Sequence changes in a minibinder against a Rhodovulum inclusion body protein

The target is an inclusion body protein from Rhodovulum, or possibly one domain of it.

Target sequence: MKRGNSLRTNSRPRQIVRNSLQVNVIAIVDVARAIYSETLDDAVIFVDNSVTPEGKPSPGRGTTALKTQCLEGMVINWIVYPVGPYGVPAPVSIADITFDEPICLKLQSYGAIVTAHSPDVIPGVTPSYDYWAGMVRPEVEPNTYGYRIEFQIGAQRMGISTPAVTISTIPAPEKASGERGKAQYILG

Starting binder: MKKLSYWEALKLFVKIVVKFLDNPKNPKSAEEFLDIIEKDFKKKGFEDLDEFYDLFDHILFIFPR

Predicted starting complex, target first:
């Protein structure tokens, strides 16, 4: 039996204002597929809410090779969302995030059971969903920085190194004849 | 009629949702959008969309628009 439209319309999105200081990345993991194939190459999809300086969606949204667009000083949040054709057969959490270069400060778990990387978890207080974050260092060189994200999937640990973060400079001023002093940066 | 596997359906669903997030002016919001997806997936032999509706809601909750 199909659920009616009322459930979908009752799931109103929280009013999410564009936040010039934060970017969200969701990793959608087909857990059964990851377990059986022993790889994430065909078992994970990344989505973010960021845009290039030109206002286009981050390259690679909906693929394994997302290039999340960020500015220096922004916070990047990572959330894992497990899925499966017959439910989720094993728990999944983010186990680690490691950049090719350490471009983030306080890169750690903030909302999940953390086995190795976050002394800041407060039992019974910190939300019990898998949530990592890090703040892009000020003055990091503009470039694309690859990272490896690893997940604990039941008893297995798997990672993938295809995603990246592209750091832009604080936006160039608009043309000199235009929006002087008002457009200090480009944020989506 | 060829049937989508779960993984194929998931990839297609996410691709469509990402496009919706880029241009959210249609039609009367999320409800009509999901009705269109339901018809298309049914034609492709994939009718169990309940988990995908939950995923869509989480994407909207976490992401702007």
């Amino acid at each position: 039996m199909k659920r009616g439209n009322s459930l979908r319309t009752n799931s109103r999105p929280r009013q999410i204002v564009r936040n010039s200081l934060q970017v969200n990345v969701i990793a959608i993991v087909d857990v059964a597929r990851a377990i059986y194939s022993e790889t994430l190459d065909d078992a994970v999809i990344f989505v973010d809410n960021s845009v290039t300086p030109e206002g286009k969606p981050s390259p690679g949204r909906g693929t394994t090779a997302l290039k999340t667009q960020c500015l220096e000083g922004m916070v990047i949040n990572w959330i894992v969302y497990p899925v499966g054709p017959y439910g989720v057969p094993a728990p999944v959490s983010i186990a680690d995030i490691t950049f090719d270069e350490p471009i983030c400060l306080k890169l750690q778990s903030y909302g999940a059971i953390v086995t190795a990387h976050s002394p800041d978890v407060i039992p019974g207080v910190t939300p019990s969903y898998d949530y990592w974050a890090g703040m892009v260092r000020p003055e990091v060189e503009p470039n694309t920085y690859g990272y490896r994200i690893e997940f604990q999937i039941g008893a297995q640990r798997m990672g993938i190194s295809t995603p990246a973060v592209t750091i832009s400079t604080i936006p160039a001023p608009e043309k000199a004849s235009g929006e002087r002093g008002k457009a200090q940066y480009i944020l989506g | 009629m060829k049937k989508l596997s779960y993984w194929e359906a998931l990839k297609l669903f996410v691709k469509i949702v990402v496009k919706f997030l880029d241009n959210p002016k249609n039609p009367k919001s999320a409800e009509e959008f999901l009705d269109i997806i339901e018809k298309d997936f049914k034609k492709k032999g994939f009718e169990d969309l309940d988990e995908f509706y939950d995923l869509f809601d989480h994407i909207l909750f976490i992401f702007p628009r």

All structures and binding outcomes here were predicted by computer, and none was measured in an experiment.

The first trial made two substitutions in the starting binder, D22Y and R65Y, and their predicted effect was weaker binding. D22, on the binder's first helix, had rested against the target's P57 and formed a salt bridge with its R61. Tyrosine lay against target K56 and P57 but gave up the bridge, while Y65, at the binder's tail, only grazed target N24. Losing the partner for R61 may have hurt, though the two changes were not separated.

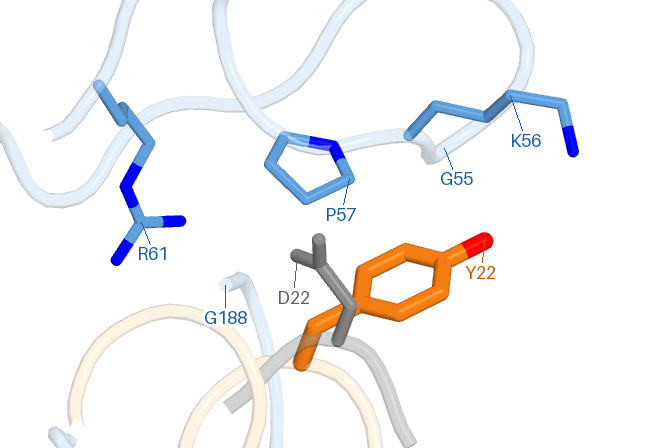
D22Y near target K56, P57 and R61, with the old side chain in gray, the new one in orange and target residues in blue. Here and below, any dashes link polar atoms that lie close in one sampled model; some don't hold up in repeat predictions, and the text doesn't count them.

Against the template, meaning the best design so far, Y6N with D54E was predicted to make a much poorer binder. Y6, on the first helix, had touched the target's D30, G84 and P85 and hydrogen-bonded to the G84 backbone. The shorter asparagine kept only P85, and the binder shifted. Position 54, on the third helix, merely brushed target Y81 with either acid, so the tyrosine was the likelier loss.

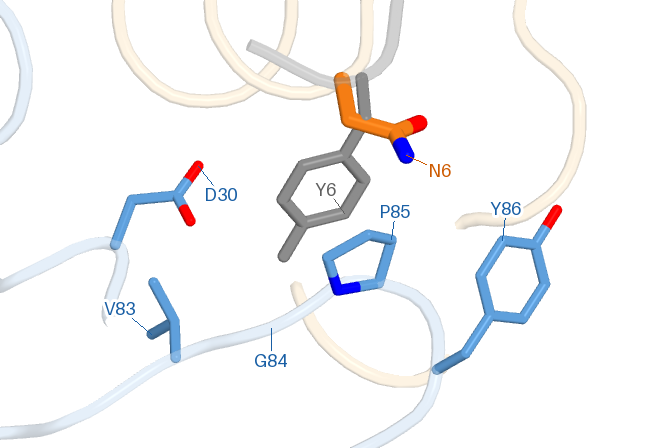
Y6N with target D30, V83, G84 and P85.

Once L10Y and E31Y were introduced, the modelled interaction weakened sharply. L10, on the first helix, had sat on the target's hydrophobic strand residues I28 and I45. Tyrosine met target V83 instead, and the binder moved, pulling its Y6, E51 and F63 away from some of their partners. Position 31, on the second helix, had little contact before or after. The ring at position 10 may have been too bulky.

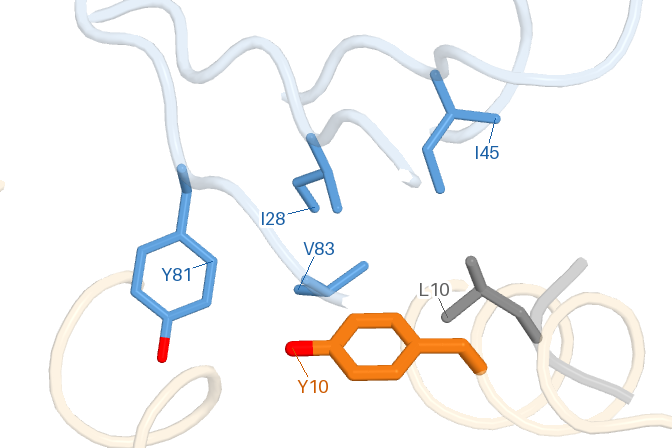
L10Y among target I28, I45, Y81 and V83.

The expected effect of D22N was neither stronger nor weaker binding. Although the pose shifted, asparagine stayed against the target's P57 and replaced the salt bridge to R61 with a hydrogen bond. A neutral polar partner seemed to be enough for that arginine. The template stayed as it was.

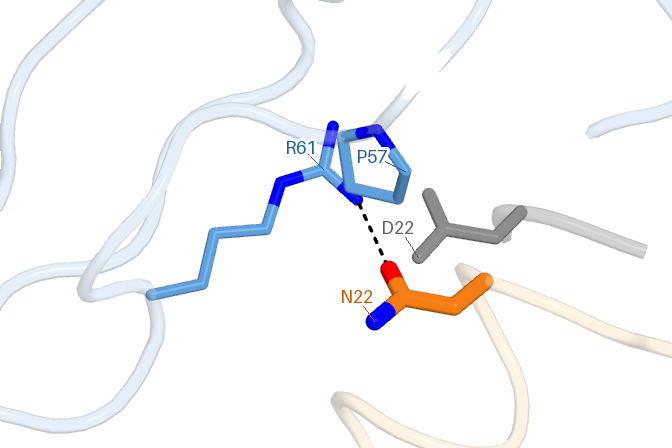
D22N beside target P57 and R61.

W7R with F63L was predicted to improve on the template. W7, on the first helix, had spread across the target's D30, R33 and residues 42 to 45. Arginine covered less but formed a salt bridge with target D42, despite lying near the like charge of R33. In the binder's tail, leucine kept phenylalanine's contacts with target V47, D48 and N49 and added N24 and I26. The binder resettled, and its P64 gained a backbone hydrogen bond to N49. Either substitution could have supplied the gain, and both went into the new template.

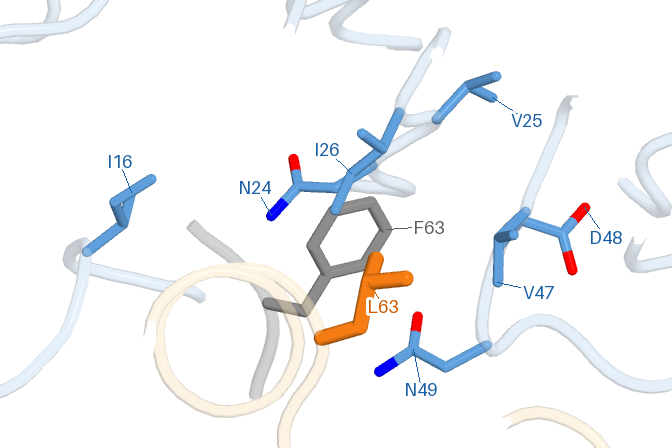
F63L with target N24, I26, V47, D48 and N49.

With V18F in place, the computed interaction became far weaker. V18, on the first helix, had lain against the target's R61, and phenylalanine touched V47 as well. But the binder shifted, and its V14, D22 and L63 came off target I28, P57 and N24, respectively. The rigid ring seemed to win one contact at the expense of the surrounding fit.

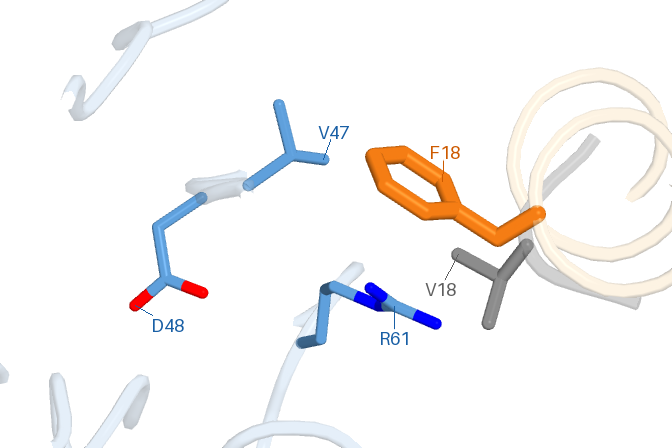
V18F near target V47, D48 and R61, with the old binder laid onto the new pose.

E51R was expected to make little difference to binding. E51, on the third helix, had touched the target's V83 and hydrogen-bonded to the backbone of G84. In a shifted pose, arginine bonded to the backbone of neighbouring P85. A backbone offers both donors and acceptors, which may explain why either charge served. The template kept its glutamate.

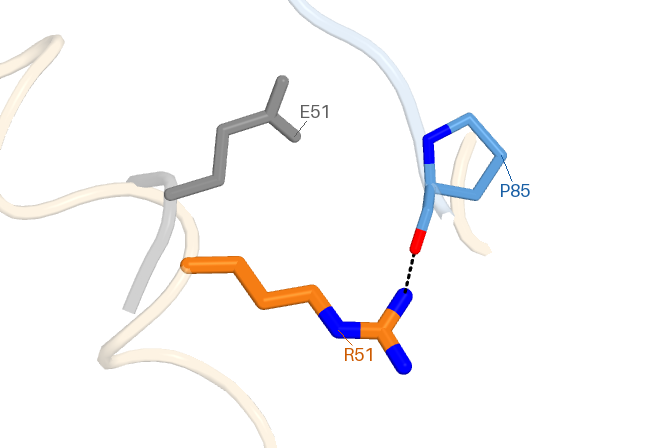
E51R beside target P85, with the old binder laid onto the new pose.

Compared with the template, E31Q and D54P gave a poorer predicted binder. Neither position had more than glancing contact, before or after. Yet the pose changed, and the binder's L34 and D35 lost their hold on target R3, while its E51 left target V83. Proline lacks the amide hydrogen that a helix relies on, so it may have distorted the third helix, although it was not tried alone.

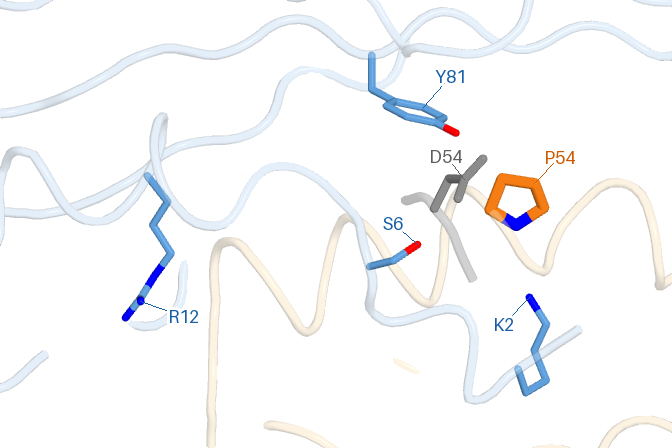
D54P near target K2, S6, R12 and Y81.

After D57Y was introduced, the modelled interaction stayed about as strong. D57, on the third helix, had leaned on the target's S6 and L7, whereas tyrosine only skimmed R12 and P13. The binder shifted, and the salt bridge from its D35 to target R3 disappeared. These contacts near the target's N-terminus apparently counted for little, and the template was retained.

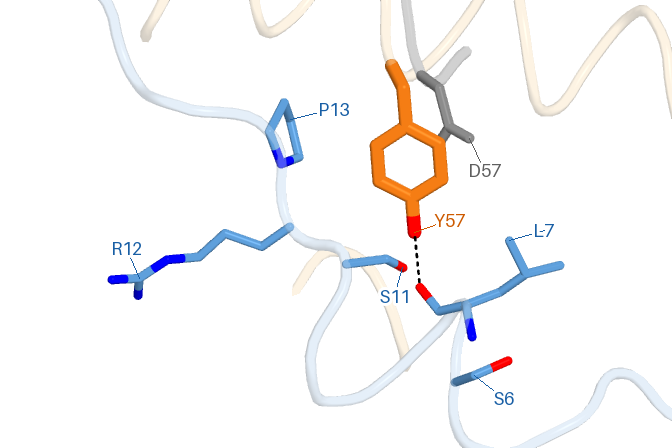
D57Y with target S6, L7, R12 and P13.

The predicted effect of Y6M was much weaker binding. Methionine touched the target's P85 and Y86 but could not make tyrosine's hydrogen bond to the G84 backbone. The binder moved, drawing its L10 off target I45 and its E51 off V83. Since asparagine had also lost that bond, the site appeared to need both the reach of the ring and its hydroxyl.

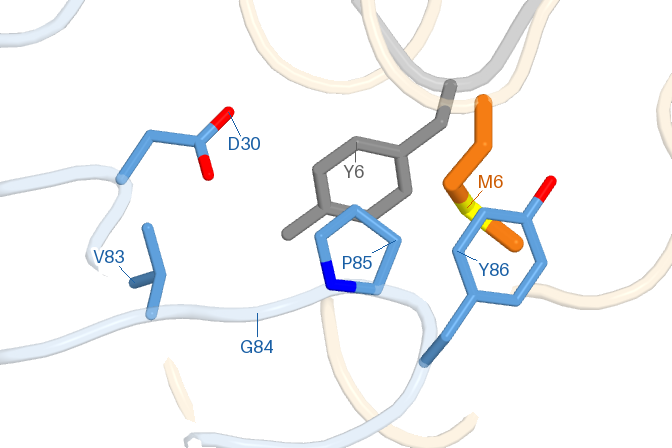
Y6M near target G84, P85 and Y86.

I62R with L63D was predicted to leave the binder far poorer than the template. I62, at the end of the third helix, had nestled against the target's I16, N24, I26 and I79, with L63 covering the adjoining patch. Arginine kept only the backbone hydrogen bond to N24, and aspartate scarcely reached that residue. The pose shifted and the bond from binder P64 to target N49 broke. Charged groups are costly to bury and probably suited this largely hydrophobic surface badly.

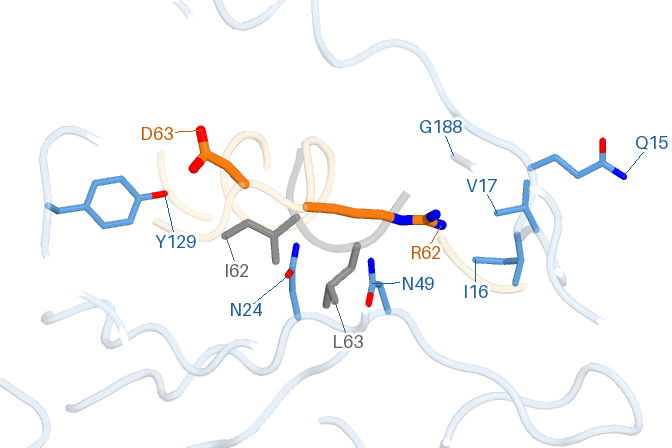
I62R and L63D near target I16, N24, N49 and Y129.

Once L21F and L34A were introduced, the predicted interaction fell off steeply. On the first helix, L21 had just brushed the target's V47 and D48, while phenylalanine met P13. On the second, alanine lost most of leucine's contact with target R3. The binder repositioned, with its V14 leaving target I28 and its P64 losing the bond to N49. The small local changes do not explain so large a drop, but altered packing between the binder's helices might.

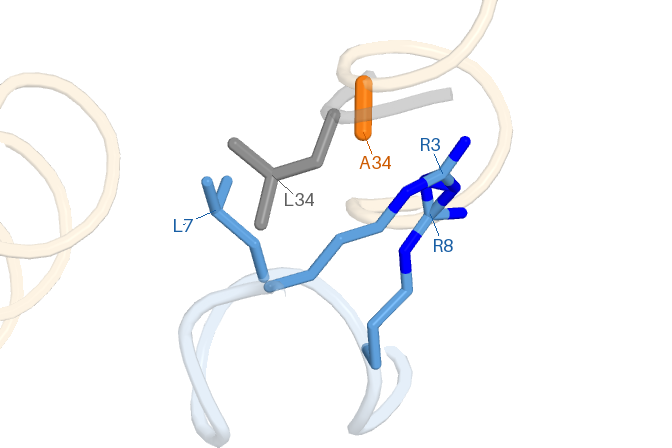
L34A with target R3, L7 and R8.

H58Q was expected to leave binding strength roughly where it was. H58, on the third helix, had rested against the target's Y81 and Y129. Glutamine kept Y81 and exchanged Y129 for a hydrogen bond to T115. This looked like an even trade, and the template did not change.

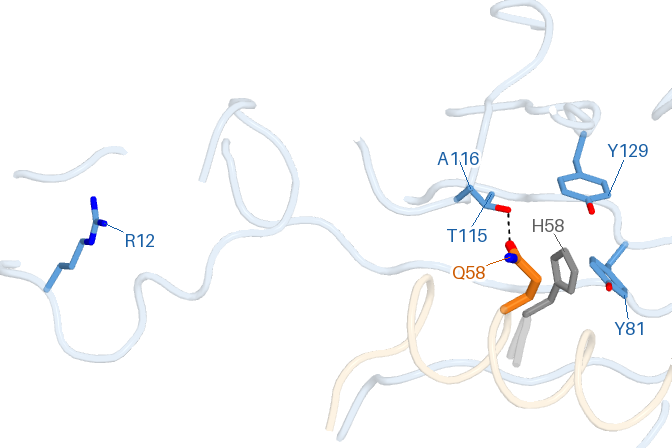
H58Q among target Y81, T115 and Y129.

Against the template, H58F was predicted to make a better binder. Phenylalanine held on to the target's Y81 and Y129 and also reached I26, I79 and T115, although binder I62 gave up its contact with I79. A nonpolar ring probably filled this hydrophobic and aromatic pocket better than either histidine or glutamine. F58 joined R7 and L63 in the template.

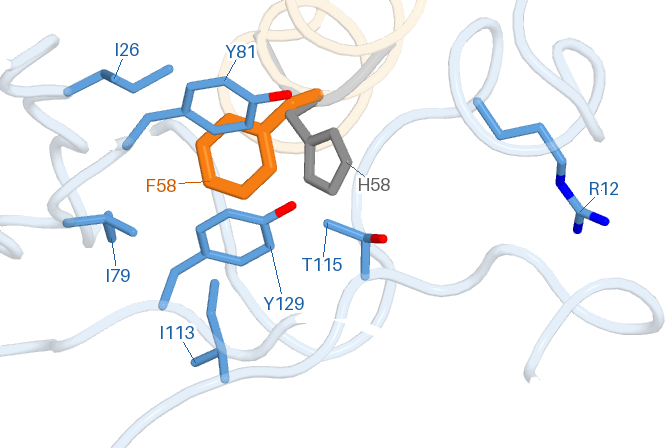
H58F among target I26, I79, Y81, T115 and Y129.

With L10I and V18I, the modelled interaction weakened. I10 hardly reached the target's I45, where leucine had sat, while I18 kept valine's contacts with target V47 and R61. The pose shifted, and binder K11, V14 and D22 lost target D42, I45 and P57, respectively. Isoleucine branches closer to the backbone than leucine, which may have spoiled the fit at position 10, though position 18 could have contributed.

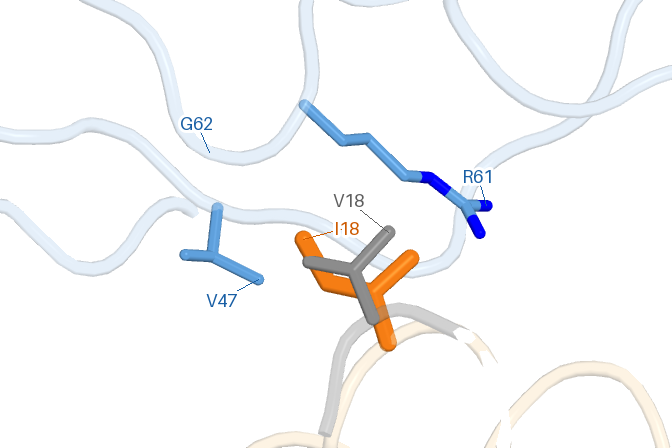
V18I beside target V47, R61 and G62.

The computed effect of V18M with F61D was no real change in binding. Methionine preserved the contacts with the target's V47 and R61, perhaps bending to fit where phenylalanine could not. On the third helix, F61 had touched target T115, and aspartate met P13 instead. A few contacts elsewhere were lost, including the salt bridge from binder K11 to target D42. Neither substitution was kept.

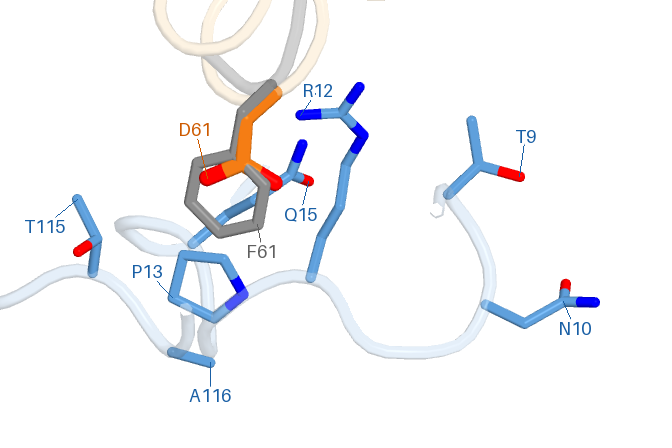
F61D near target R12, P13 and T115.

The best design overall carried W7R, H58F and F63L. It was predicted to bind better than the starting binder, and its interface was modelled with confidence.

Final binder: MKKLSYREALKLFVKIVVKFLDNPKNPKSAEEFLDIIEKDFKKKGFEDLDEFYDLFDFILFILPR

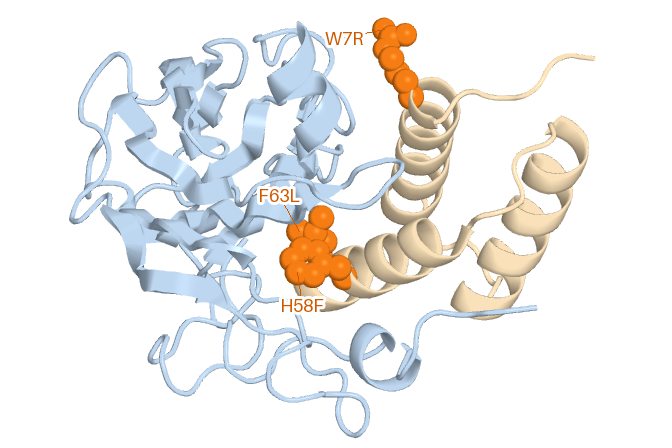
The final complex, with the target in pale blue, the binder in pale orange and side chains that differ from the start as orange spheres.

The predictions favor a binder that covers the target's hydrophobic strands with well-fitted nonpolar side chains. That means phenylalanine at binder position 58, among target I26, I79, Y81 and Y129, with isoleucine at 62 and leucine at 63 around target N24, I26 and V47. On the first helix, they favor leucine at 10 against target I45 and a compact or flexible residue at 18 against target V47 and R61.

Around that patch, they favor tyrosine at binder position 6 to bond to the target's G84 backbone, and aspartate or asparagine at 22 to meet its R61. Arginine at 7, facing target D42, did well, but was tried only alongside L63. Binder positions 51 and 57 tolerated quite different side chains. The predictions argue against replacing Y6 or putting a large ring at 18. On the evidence of paired substitutions only, they also discourage charges at 62 and 63, tyrosine or isoleucine at 10, proline in the third helix, and the combination of L21F and L34A.